The target is a DUF982 domain-containing protein from Shinella, possibly a single domain of it.

Target sequence: MPTTHWNRKLGILLPGALRPRFIEDIGNAMYVLAELWPVTYGKAYQRALAFCARALEGRGSAVRARLAFIAAAREARVQIVS

Starting nanobody, numbered sequentially along the chain: QVQLQESGGGLVQAGGSLRLSCAASGTISSSYGMGWYRQAPGKERELVASIRSDGSTNYADSVKGRFTISRDNAKNTVYLQMNSLKPEDTAVYYCAVLIYFPRLGLLAPDYWGQGTQVTVSS

All structures and outcomes here are computed predictions, and none has been tested experimentally.

## Candidate 1

The nanobody's CDR3 takes F101->L and L104->E. F101 lies against the target's helical M30, Y31, A34 and E35, while L104 touches target A34, T40 and L49. The pair is predicted to diminish binding sharply, so the starting design remains the current lead. No reliable pose emerges. Shrinking an aromatic and placing a charge in a largely nonpolar site could each be responsible.

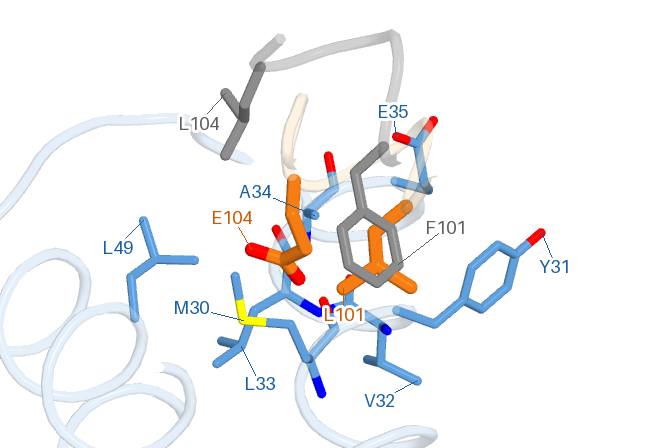
F101->L and L104->E overlaid on the earlier pose near target M30, Y31, A34 and L49, with old side chains gray, new ones orange and target residues blue. Throughout, dashed lines are the polar contacts of just the one model drawn; only those that persist from model to model count as bonds in the text.

## Candidate 2

P102->H and R103->Y change two CDR3 neighbors that touch target E35. R103 also meets target T40 and hydrogen bonds to E35 and the backbone of W37. This candidate ranks far worse and is dropped. Its placement is uncertain, perhaps because the loop loses proline's rigidity, arginine's hydrogen bond donors, or both.

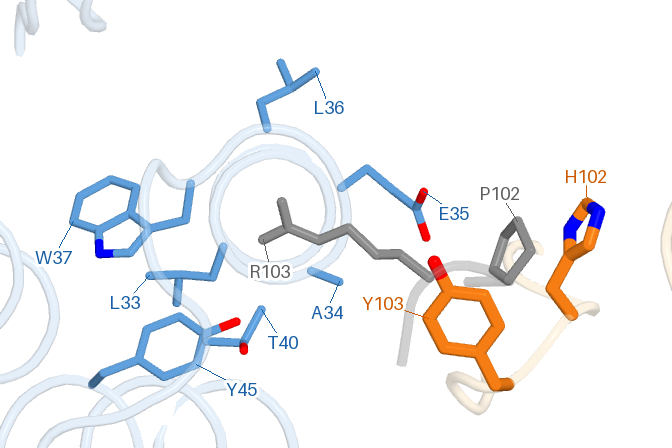
P102->H and R103->Y overlaid on the earlier pose, with target E35, W37 and T40.

## Candidate 3

F101->W enlarges the ring facing target M30, Y31, A34 and E35, and P102->T replaces the proline beside target E35. Predicted binding is much worse, and neither edit is kept. With no dependable pose, crowding by tryptophan cannot be separated from a loosened loop.

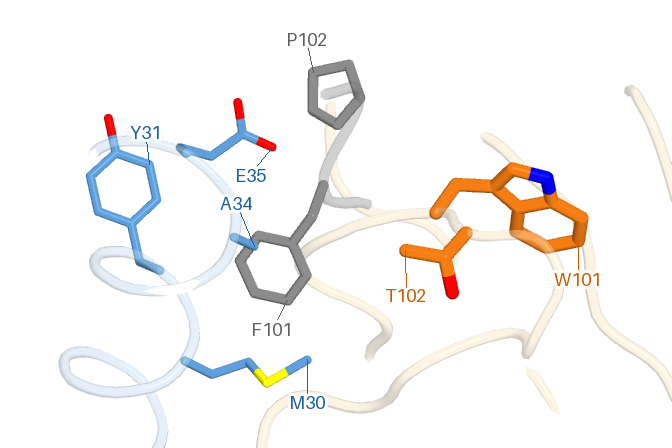
F101->W and P102->T overlaid on the earlier pose, with target M30, Y31, A34 and E35.

## Candidate 4

Y32->D in CDR1 and D110->R in CDR3 replace residues with no steady target contact. The candidate is predicted to bind better and becomes the current lead. R110 forms a salt bridge with target D25 and touches G27, and the nanobody's R103 now reaches target A34. D32 stays clear of the target. Turning an acid into a base near D25 is the likelier explanation, though neither edit is isolated.

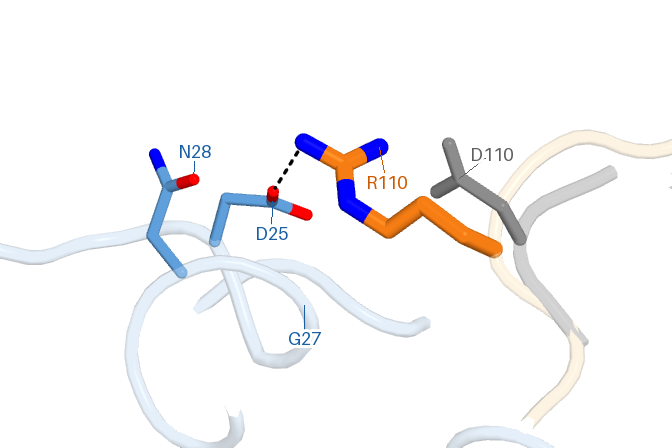
D110->R with target D25, G27 and N28.

## Candidate 5

P109->W alters a CDR3 proline resting on target L56 and E57, and R110->M replaces the partner of target D25. The result ranks worse than the current lead and is set aside. W109 only grazes L56, while M110 keeps G27 but cannot form the salt bridge. Both losses plausibly contribute.

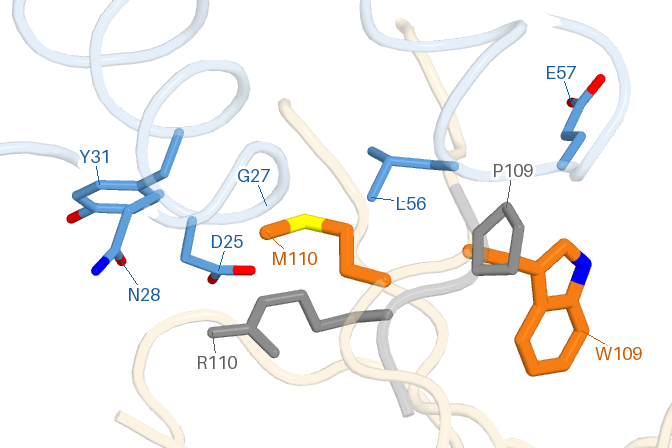
P109->W and R110->M with target D25, G27, L56 and E57.

## Candidate 6

P102->N changes the residue against target E35, while R110->I changes the one at target D25 and G27. Together they are predicted to diminish binding greatly, and the current lead stands. The model finds no convincing pose. Isoleucine cannot pair with an acid, and asparagine may hold the loop less firmly than proline.

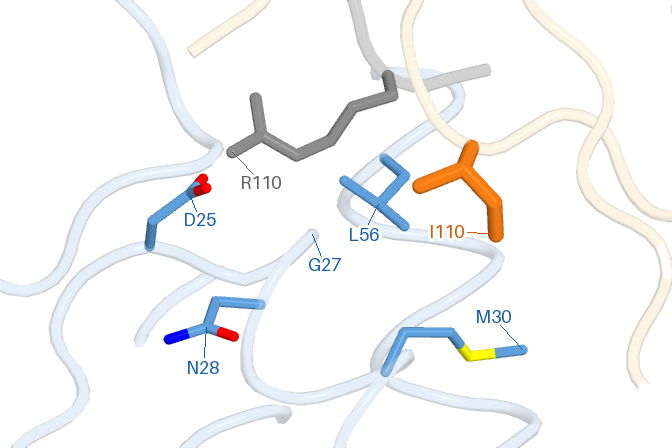
R110->I with target D25, G27 and N28.

## Candidate 7

The lone edit L104->Y swaps the leucine lying among target A34, T40 and L49. It ranks far worse and is discarded. The complex has no trustworthy pose, which suggests that this site cannot accommodate a long, rigid ring with a polar tip.

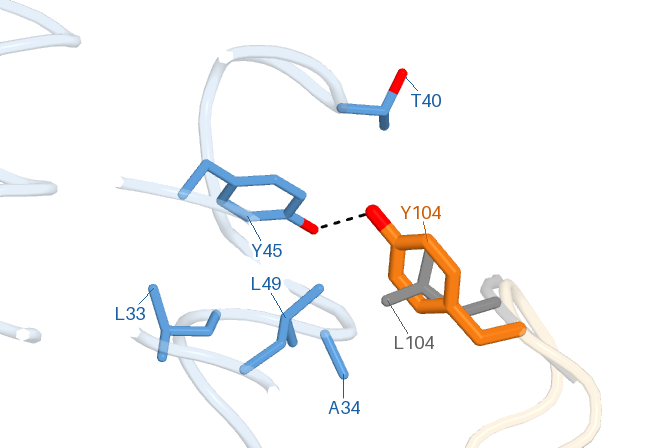
L104->Y with target A34, T40, Y45 and L49.

## Candidate 8

P102->A acts alone on a residue whose only target contact is E35. Binding is predicted to be far worse, so proline stays. The pose becomes unreliable. So large an effect from so modest a contact suggests that proline's backbone constraint positions the nanobody's neighboring F101, R103 and L104.

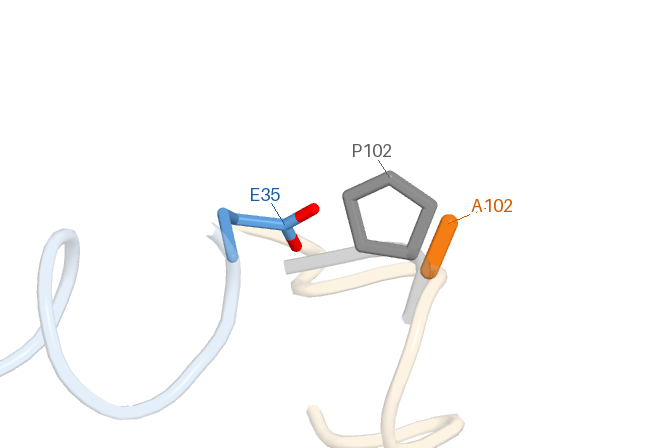
P102->A beside target E35.

## Candidate 9

L106->A trims a CDR3 leucine that just brushes target M30, and R110->H replaces the arginine paired with target D25. The candidate ranks far below the current lead and goes no further. It settles into no clear pose. Histidine is shorter and mostly neutral, so probably pairs poorly with D25, while leucine may help support the loop.

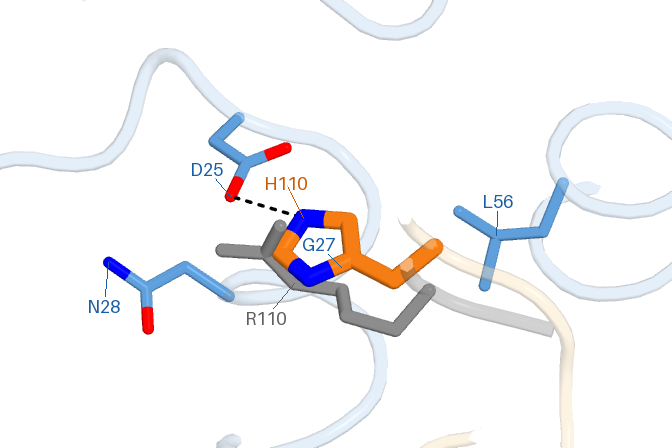
R110->H with target D25, G27 and N28.

## Candidate 10

F101->Y adds a hydroxyl to the ring against target M30, Y31, A34 and E35, and R110->H again changes the partner of target D25. This combination is predicted to bind worse and is not retained. Y101 preserves the ring's contacts, whereas H110 touches G27 without a salt bridge, making it the likelier cause. That a pose survives here hints that L106->A added to the previous candidate's trouble.

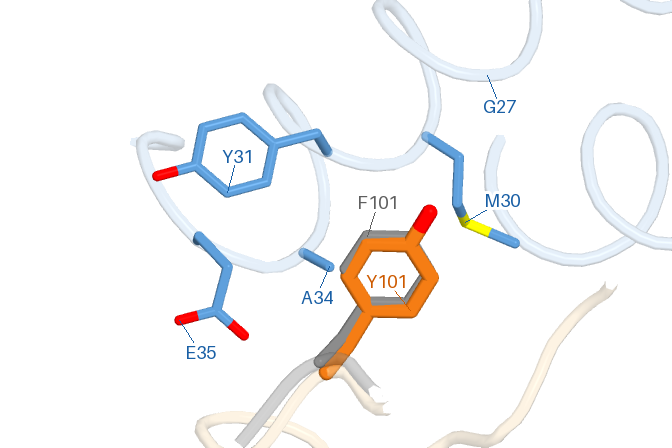
F101->Y with target M30, Y31, A34 and E35.

## Candidate 11

P102->G and L106->S change the proline at target E35 and the leucine skimming target M30. They rank much worse, leaving the current lead in place. No pose can be trusted. Flexible glycine may unsettle the loop, and serine removes nonpolar bulk, but their shares are unknown.

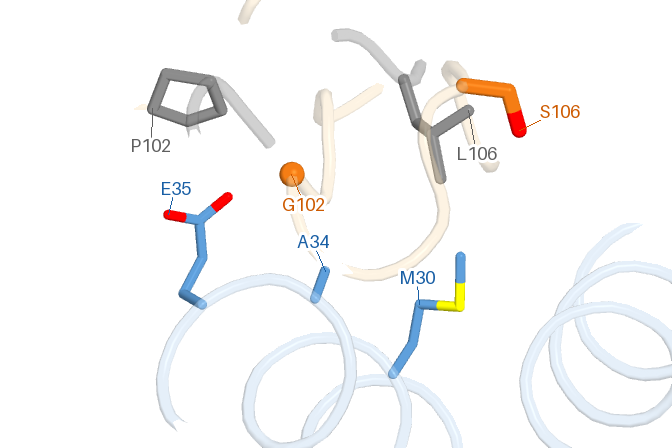
P102->G and L106->S overlaid on the earlier pose, with target M30, A34 and E35.

## Candidate 12

L104->K puts lysine where leucine meets target A34, T40 and L49. The edit is predicted to diminish binding and is left behind. K104 retains only A34, and the nanobody's R103 loses its own contact with that residue. A charged, unbranched chain apparently fills this site less well than leucine.

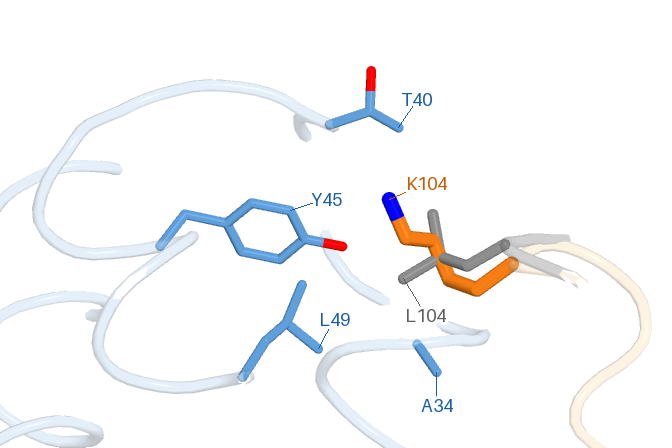
L104->K with target A34, T40 and L49.

## Candidate 13

P102->H, at the position touching target E35, now comes on its own. It ranks far worse and is not adopted. Again there is no credible pose, consistent with a loop that needs proline. This edit could by itself account for candidate 2, so the effect of R103->Y remains unknown.

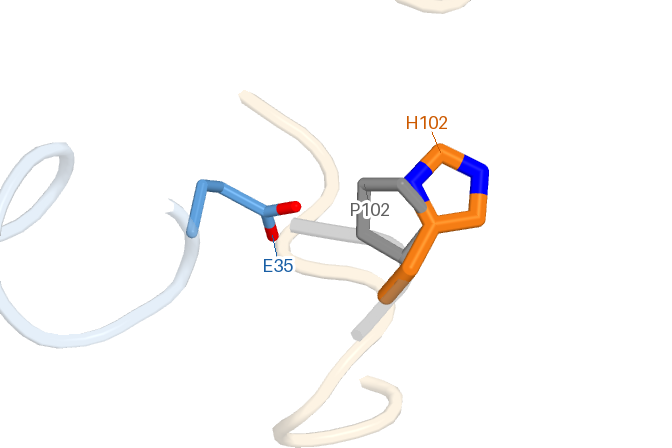
P102->H beside target E35.

## Candidate 14

F101->Y returns at the site formed by target M30, Y31, A34 and E35, joined by L107->Y at a CDR3 position without steady target contact. The pair is predicted to boost binding, and both edits enter the current lead. Y101 touches the same residues as phenylalanine, and Y107 gains no lasting partner. The contacts do not explain the gain, and neither edit can claim it alone.

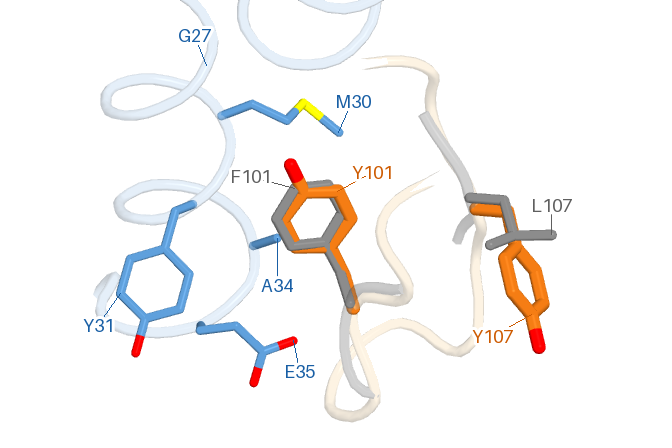
F101->Y and L107->Y with target M30, Y31, A34 and E35.

## Candidate 15

A108->V enlarges a CDR3 alanine that has no consistent contact with the target. This candidate ranks better and takes over as the current lead. V108 reaches the target's helical A53 and L56. Its branched side chain probably fills a small hydrophobic gap that alanine leaves open.

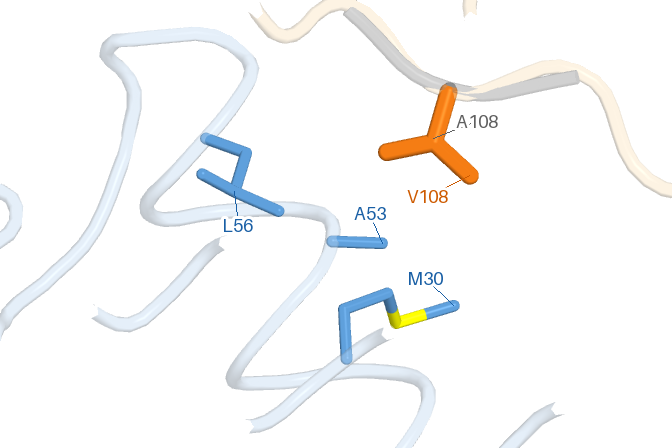
A108->V with target M30, A53 and L56.

## Candidate 16

L104->S shortens the residue at target A34, T40 and L49, while V108->F enlarges the one at target A53 and L56. The candidate is predicted to bind far worse, and both edits are dropped. S104 keeps only A34 of its old partners and adds a backbone hydrogen bond to target E35. F108 trades L56 for target M30. Elsewhere, the nanobody's Y37 meets target E57, R110 hydrogen bonds to target N28, and R103 bonds to the backbone of target A34 but loses T40. These additions apparently fail to offset the lost packing.

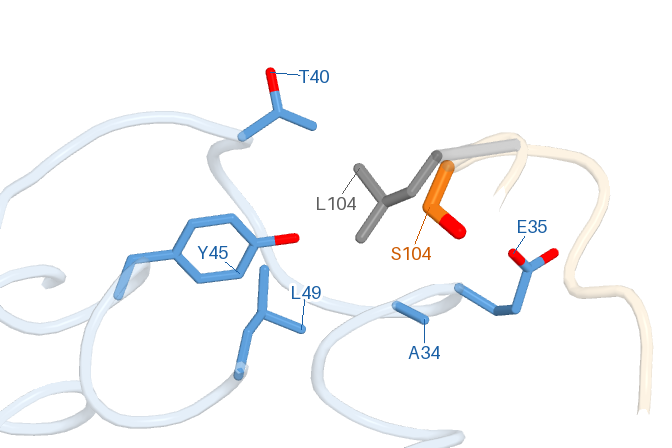
L104->S with target A34, E35, T40 and L49.

## Final design and target preferences

Candidate 15 is the best overall, carrying Y32->D, F101->Y, L107->Y, A108->V and D110->R. It ranks far better than the start, with a moderately confident predicted interface.

Final sequence: QVQLQESGGGLVQAGGSLRLSCAASGTISSSDGMGWYRQAPGKERELVASIRSDGSTNYADSVKGRFTISRDNAKNTVYLQMNSLKPEDTAVYYCAVLIYYPRLGLYVPRYWGQGTQVTVSS

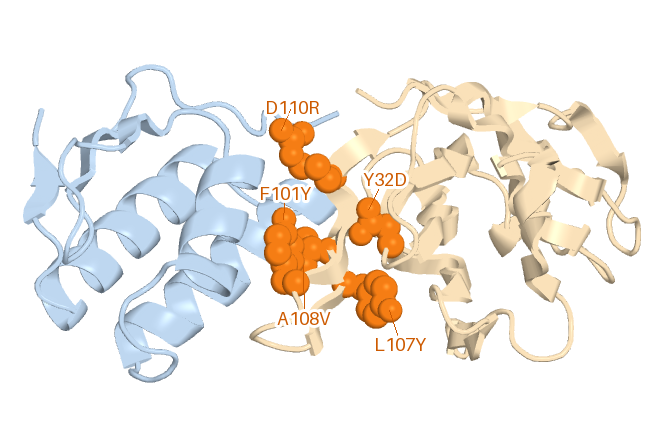
The final complex, with the target pale blue, the nanobody pale orange and side chains that differ from the start as orange spheres.

The predictions favor an interface carried by CDR3. They favor tyrosine or phenylalanine at nanobody position 101 against the target's M30 to E35 helix, proline at 102, and leucine at 104 against target A34, T40 and L49. Valine suits 108 beside target A53 and L56, and arginine at 110 supplies a salt bridge to target D25.

The nanobody's R103 hydrogen bonds to target E35 and W37, and its P109 touches target E57. Both seem worth keeping, as does L106, although none is varied alone. In the framework, E44 pairs with target R59, R45 touches target M1, and W112 meets target M1, E57 and the backbone of L56.

The predictions argue most strongly against replacing P102 or putting charged, small polar or aromatic residues at 104. Every candidate that gives up R110 also ranks worse, though always alongside another edit.